Client: Which surface of SigV, an RNA polymerase sigma factor from Eubacteriales, does this minibinder cover?

Target: MIEALLVKRAQRGDVGAFVELIEKHKTALYKAAKSYLGSEEDIADAMQDTLLASYEHIGELKNTSYFKTWLTRILINQCKDILRQKKRYILSDQVEETVYEMPENDREFYELVKELPEDYRMIFLLYYGEGFKTNEIAQILDVNENTVKSRLRRGRDKLRQVLCY

Starting binder: SLEELLEELDDDDDDDDLSSEERIFRRFLRRAVRFILRHFGDRSPSFKKAVKKVLKEFSSGSTSPDVITLAAFQAGLEIFRAARRDAR

Predicted starting complex, target first:
Amino acid sequence: MIEALLVKRAQRGDVGAFVELIEKHKTALYKAAKSYLGSEEDIADAMQDTLLASYEHIGELKNTSYFKTWLTRILINQCKDILRQKKRYILSDQVEETVYEMPENDREFYELVKELPEDYRMIFLLYYGEGFKTNEIAQILDVNENTVKSRLRRGRDKLRQVLCY
Amino acid sequence: SLEELLEELDDDDDDDDLSSEERIFRRFLRRAVRFILRHFGDRSPSFKKAVKKVLKEFSSGSTSPDVITLAAFQAGLEIFRAARRDAR
């Protein structure tokens, strides 16, 4: 409810409401970008491009309850654009060099998710980390919902093998 | 003017003494200023003051973030907030 009101105010040109919306989600955007991009400079670019694009296009969002999904999709598209520009290199082999304090309740989850292949990892982060439904993840990643469900199932099986061995 | 501030930020990009963190912050700020000029114009002295305040606070070390990218992003958000339309 409160977020939906902020979205409507932002759609009417209230810059303060827009900033408040983005502030609420900035850490989630950073975590998502870090899953794709290996350098803090690229992450900063993706986040800024997301800010600018979301400001320009928030008036096109028809259902205000989908703001988080809509925003997350924009960020991931910006990350893909950066990766496309850097197509000569594989960035997913970059290990986290920057150490920052993750909340302790997230550390076990983050370590487990790193055991998954990259295409499973984003689905797990969105589903378990951010609470998106499978249909929302399908929209965010531009894949079939059955693919999302299949990868969740198979990813759980992969993690069970690691944990139970 | 905001044009003068933008030129100052562009000139600072060539400074060899800048840390990589400082380059990220200044690049982020410059892009935010250009976007705001495009969409809001150079209408408000308070916007220019907000940009200078954010830059001064970063340079003085008043911000002590764990992640420079998030700090730069937050600074950009404060500048967006200051770019409120005067049409009320």

Consultant: A helical face mixing hydrophobic and acidic side chains, met mainly by binder helices 2 and 4. Every structure and outcome here is a computed prediction, not a measurement.

Client: The binder's Gln74 hydrogen-bonds to target Glu23 and Lys26, and its Leu77 touches Val19, Ile22, Glu23 and Leu51. How would you describe the impact of Gln74Arg with Leu77Gln?

Consultant: Strongly negative, most likely. No reliable complex emerges. Glutamine may suit that greasy patch poorly, and arginine may repel Lys26.

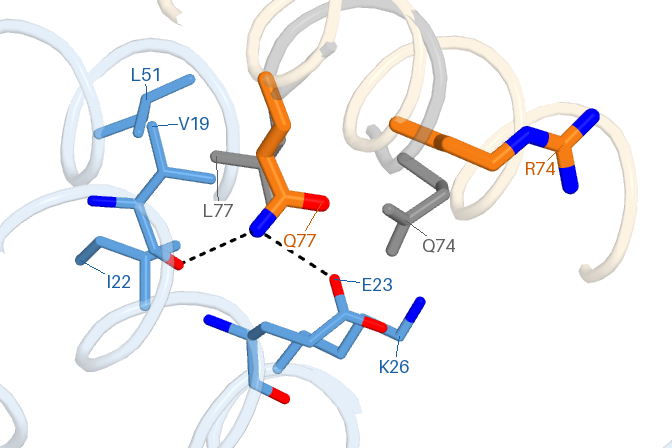
Leu77Gln and Gln74Arg near target Val19, Ile22, Glu23, Lys26 and Leu51, with old side chains gray, new ones orange and target residues blue. These views use one predicted model apiece and draw its polar contacts as dashes; the text counts only contacts that most of the models share.

Client: Binder Val67 touches target Tyr30 and Tyr100, while Phe73 lies against Ile22, Lys26, Met47 and Leu51. Is Val67His with Phe73Gln an upgrade?

Consultant: No, a predicted downgrade, with an uncertain pose. Losing phenylalanine's hydrophobic bulk is a plausible cause, though histidine could contribute.

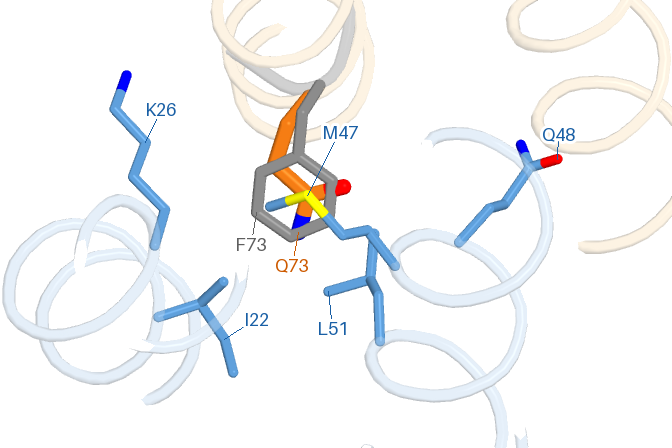
Phe73Gln among target Ile22, Lys26, Met47 and Leu51.

Client: Binder Phe35 contacts target Leu52, Tyr55 and Glu56, and His39 hydrogen-bonds to Glu56. What happens with Phe35Tyr and His39Lys?

Consultant: Binding probably stays level. The tyrosine keeps Leu52 and Tyr55 and hydrogen-bonds to Glu56; the lysine touches Tyr55 and pairs with Glu56. These may simply replace comparable contacts.

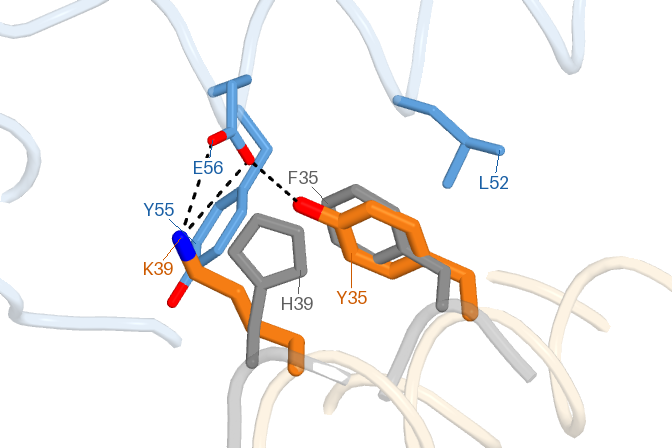
Phe35Tyr and His39Lys beside target Leu52, Tyr55 and Glu56.

Client: Binder Arg27 forms salt bridges with target Glu41 and Asp45, and Leu77 sits by Val19, Ile22 and Leu51. Evaluate Arg27Trp with Leu77Phe.

Consultant: Predicted affinity drops sharply, and the binder cannot be placed reliably. Tryptophan forfeits the charge pairing, and phenylalanine may crowd leucine's site.

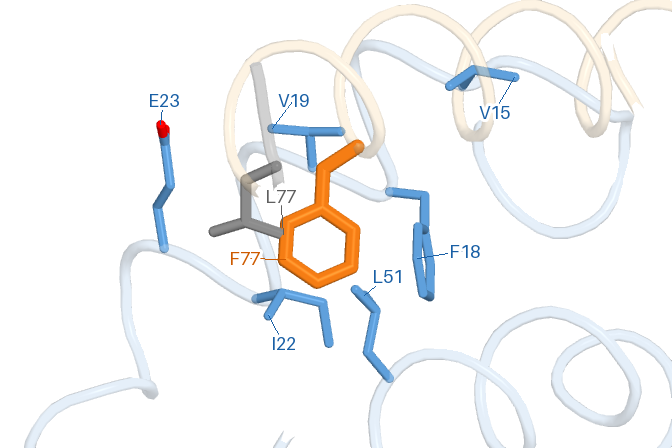
Leu77Phe overlaid on the earlier pose, near target Val19, Ile22 and Leu51.

Client: Binder Phe80 nestles among target Val15, Phe18, Leu51, Leu52 and Tyr55. Would Phe80Tyr, plus His39Lys at the Glu56 contact, be a step backward?

Consultant: Yes, modelled binding worsens greatly, with no dependable pose. The lysine was tolerated earlier, so I suspect the cost of burying tyrosine's hydroxyl.

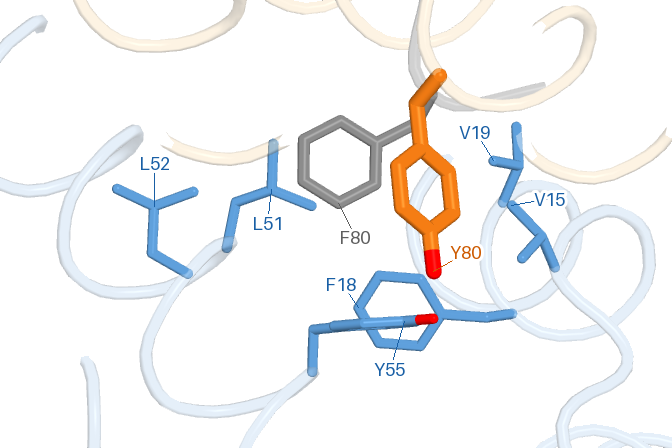
Phe80Tyr overlaid on the earlier pose, among target Val15, Phe18, Leu51, Leu52 and Tyr55.

Client: Binder Arg31 pairs with target Asp45 and Asp49 and touches Gln48; Phe40 meets Val15 and Tyr55. What is the impact of Arg31Gln with Phe40Leu?

Consultant: Negative, most likely. Glutamine keeps only Gln48, and leucine just grazes Tyr55. Lost charge and reduced packing could both matter.

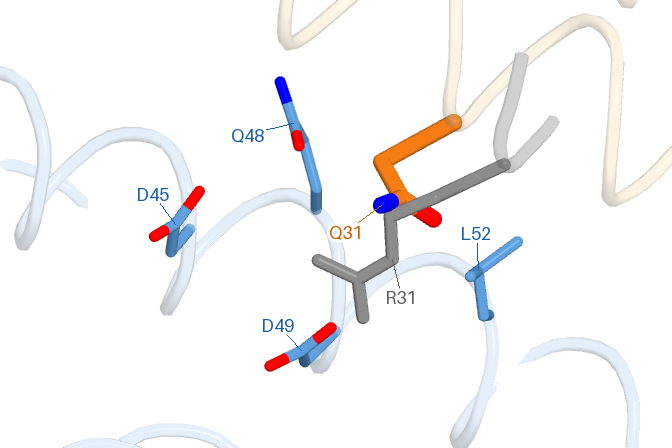
Arg31Gln beside target Asp45, Gln48 and Asp49.

Client: Binder Phe28 rests on target Gln48 and makes a backbone hydrogen bond to it. Is Phe28Pro an upgrade, with Phe35Tyr beside Leu52, Tyr55 and Glu56?

Consultant: No, a predicted downgrade. Proline touches Ala44 instead, and the tyrosine retains only Leu52. Since that tyrosine was tolerated before, proline may be distorting helix 2.

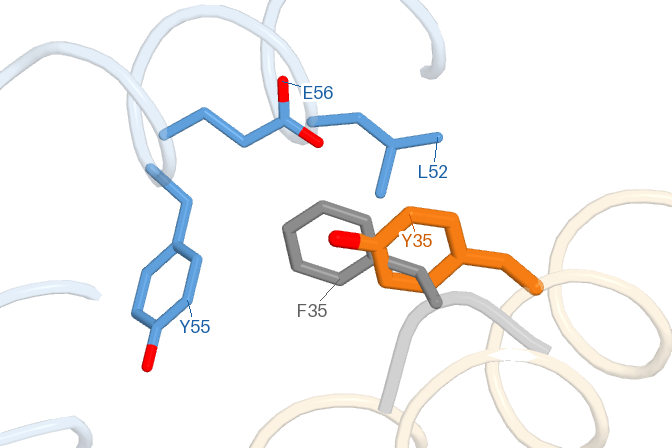
Phe35Tyr near target Leu52, Tyr55 and Glu56.

Client: Binder Thr69 fits against target Tyr30, Ile43 and Ala44 and hydrogen-bonds to Glu40. What happens with Thr69His, plus Phe80Leu in the pocket by Phe18 and Leu51?

Consultant: Binding probably deteriorates badly, and no trustworthy pose appears. Histidine may be too large for its niche, and leucine too small for its pocket.

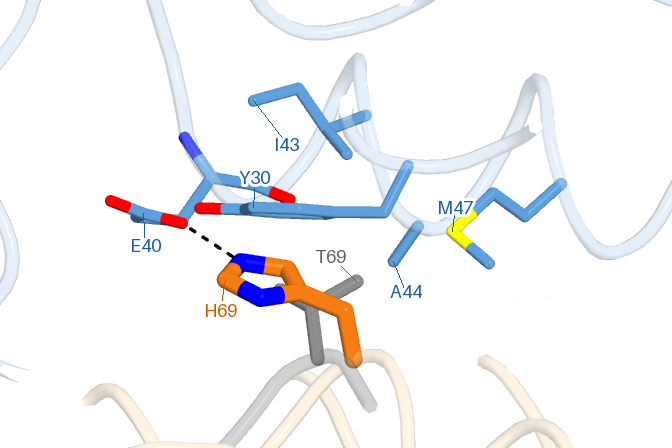
Thr69His among target Tyr30, Glu40, Ile43 and Ala44.

Client: Binder Arg31 pairs with target Asp45 and Asp49, while Arg38 has no lasting partner. Evaluate Arg31Val with Arg38Gln.

Consultant: Predicted affinity decreases. Valine touches Gln48 and Leu52, the glutamine stays free, and binder contacts with Tyr55 and Glu56 loosen. Packing apparently cannot replace the salt bridges.

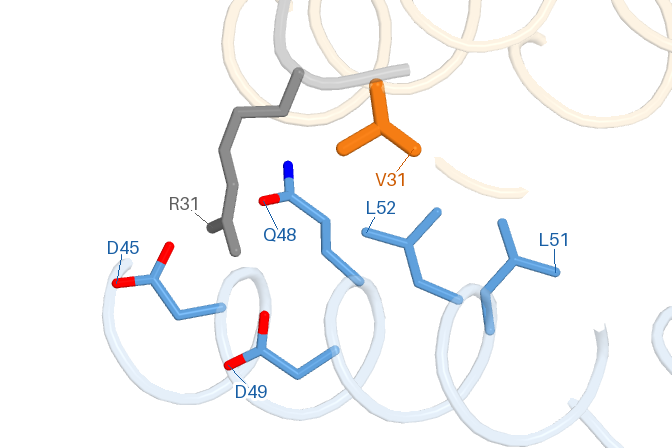
Arg31Val near target Asp45, Gln48, Asp49 and Leu52.

Client: Would Arg38Gln, at that unengaged position, be a step backward with Val67Leu, where the binder's loop touches target Tyr30 and Tyr100?

Consultant: No, more like standing still in the predictions. Leucine shifts to target Pro103, perhaps an even trade. The glutamine again touches nothing steadily, which points to Arg31Val for the previous loss.

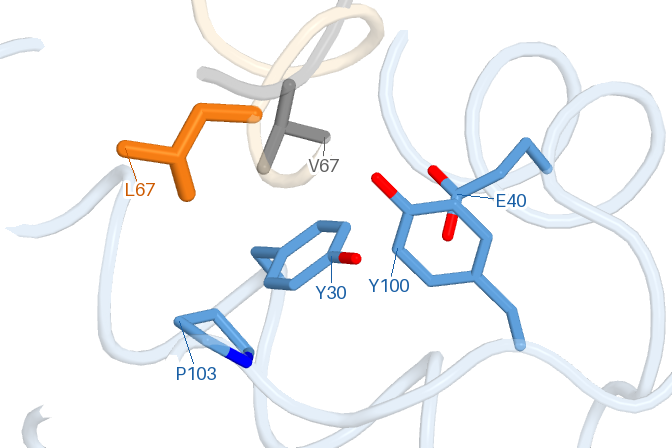
Val67Leu near target Tyr30, Tyr100 and Pro103.

Client: Binder Arg27 pairs with target Glu41 and Asp45, and Leu70 leans on Lys26 and Tyr30. How would you describe Arg27Gln with Leu70Arg?

Consultant: Negative, most likely. Glutamine finds no partner, the new arginine only brushes Tyr30, and binder Arg31 loses Asp45. Positive charge seems removed from acids and placed unhelpfully near Lys26.

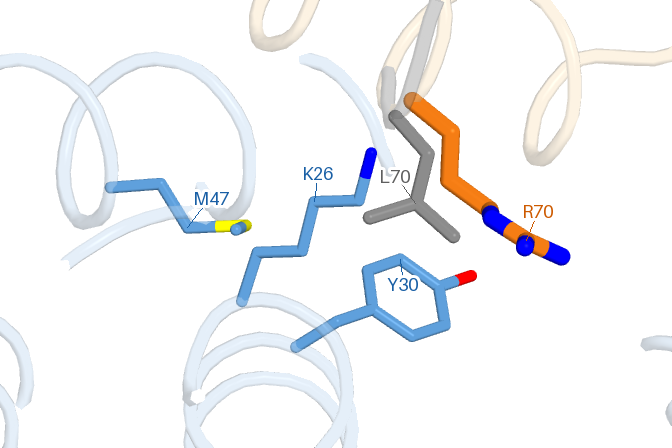
Leu70Arg beside target Lys26 and Tyr30.

Client: Neither Ser20 in binder helix 2 nor Pro65 in its loop holds a target contact. Is Ser20Asp with Pro65Asp an upgrade?

Consultant: Yes, a predicted upgrade, and this candidate becomes the current lead. Asp65 forms a salt bridge with target Lys26, while Asp20 stays free. That charge pair is the likeliest explanation, although neither edit is tested alone.

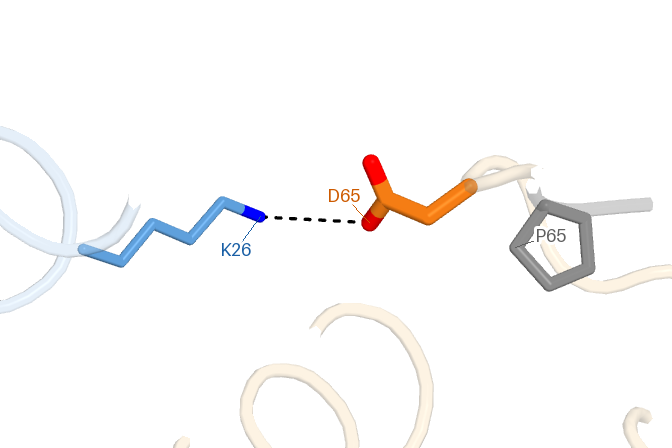
Pro65Asp beside target Lys26.

Client: In the current lead, Thr69 sits against target Tyr30, Glu40, Ile43 and Ala44, and Arg84 touches Val15. What happens with Thr69Arg and Arg84Leu?

Consultant: Binding probably deteriorates severely, leaving the pose unresolved. Arginine, like histidine, may overfill threonine's niche despite the nearby acid; the leucine's share is unknown.

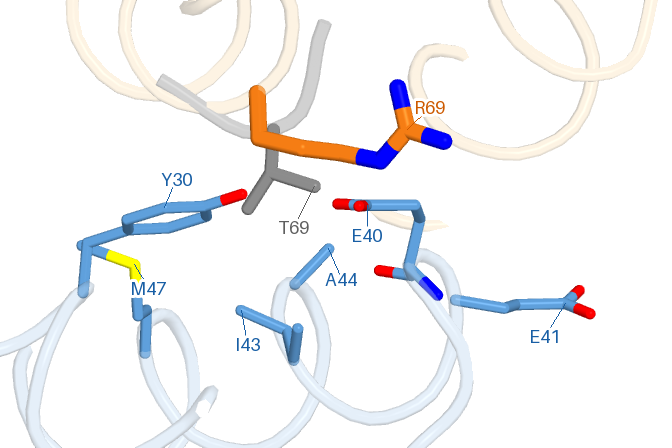
Thr69Arg among target Tyr30, Glu40, Ile43 and Ala44.

Client: Binder Arg27 still pairs with target Glu41 and Asp45, and Val67 touches Tyr30. Evaluate Arg27Glu with Val67Ile.

Consultant: Computed affinity decreases. Isoleucine keeps Tyr30, but glutamate makes no stable contact, presumably repelled by the acids that attract arginine.

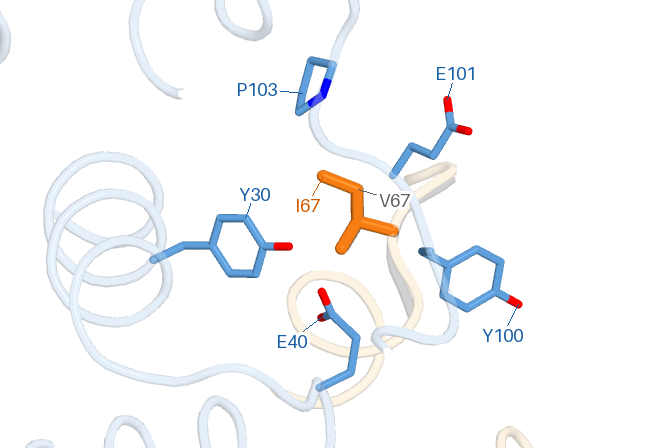
Val67Ile near target Tyr30, Glu40 and Tyr100.

Client: Binder Arg31 engages target Asp45, Gln48 and Asp49, and His39 engages Glu56. Would Arg31His with His39Tyr be a step backward?

Consultant: Yes, predicted binding worsens. Tyrosine keeps Glu56 and adds Leu52 and Tyr55, but histidine holds only Gln48, and binder Arg27 and Phe28 lose Glu41 and Gln48 respectively. Shorter and mostly neutral, histidine seems a poor substitute for arginine.

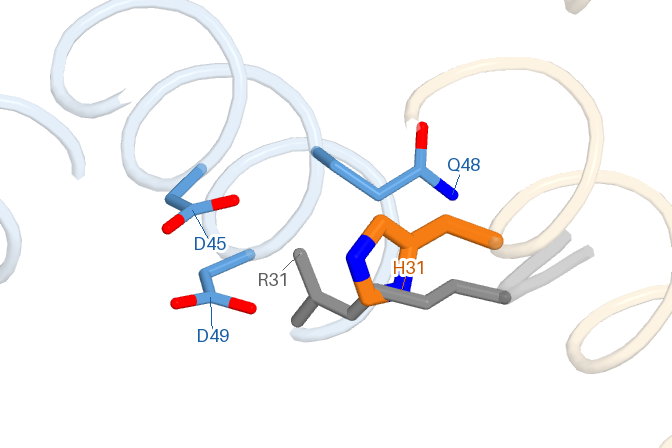
Arg31His beside target Asp45, Gln48 and Asp49.

Client: Binder Arg81 touches target Val19 and pairs with Glu23, while His39 hydrogen-bonds to Glu56. What is the impact of His39Arg with Arg81Phe?

Consultant: Strongly negative, most likely, with no credible pose. Position 39 has tolerated a positive charge, so losing the Glu23 salt bridge is the likelier cause.

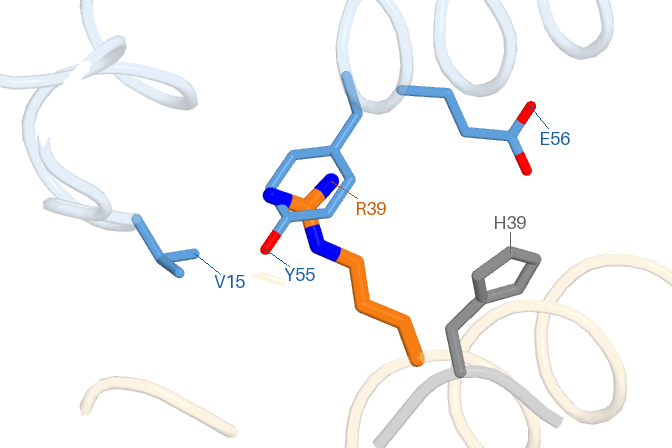
His39Arg overlaid on the earlier pose, near target Val15, Tyr55 and Glu56.

Client: Arg23 in binder helix 2 has no steady partner, and Val67 touches target Tyr30. Is Arg23Tyr with Val67Asn an upgrade?

Consultant: Yes, a predicted upgrade, and it becomes the current lead. The tyrosine lies against target Glu41, and asparagine adds a hydrogen bond to Tyr30 while still touching it, though binder Arg84 loses Val15. Either new contact could explain the gain.

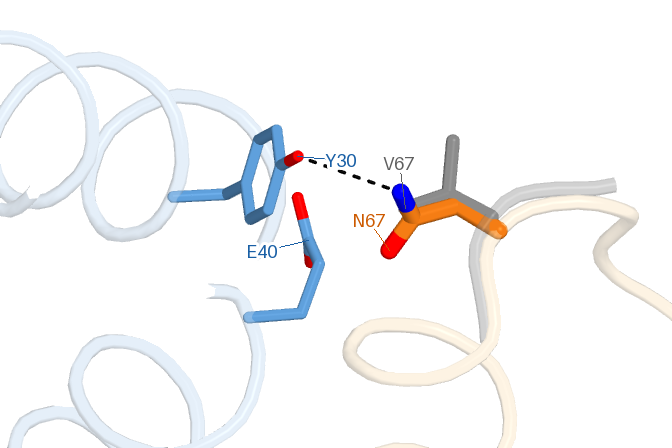
Val67Asn beside target Tyr30 and Glu40.

Client: Which design is best overall?

Consultant: That one, carrying Ser20Asp, Arg23Tyr, Pro65Asp and Val67Asn. It is predicted to bind far better than the start, with a confidently modelled interface.

Final binder: SLEELLEELDDDDDDDDLSDEEYIFRRFLRRAVRFILRHFGDRSPSFKKAVKKVLKEFSSGSTSDDNITLAAFQAGLEIFRAARRDAR

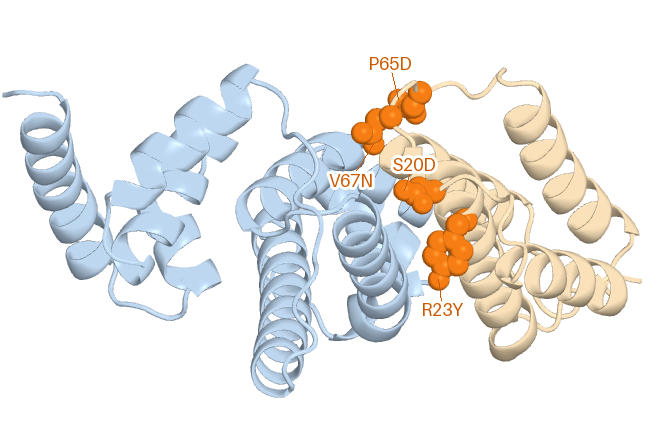
The final complex, target pale blue and binder pale orange, with side chains that differ from the start as orange spheres.

Client: So what does this target want from a binder?

Consultant: With the caveat that edits come in pairs, the predictions favor keeping binder Phe73, Leu77 and Phe80 on the hydrophobic patch around target Phe18, Ile22 and Leu51, and a small Thr69 by Glu40. They favor binder arginines at 27 and 31 facing the target's Glu41, Asp45 and Asp49, and at 81 facing Glu23. Gains appear at the edges, with an acid at binder position 65, a hydrogen-bonding side chain at 67 and an aromatic at 23. They disfavor polar or resized residues on the hydrophobic patch, bulk at 69, proline within helix 2, positive charge near target Lys26, and removing the arginines that face its acids.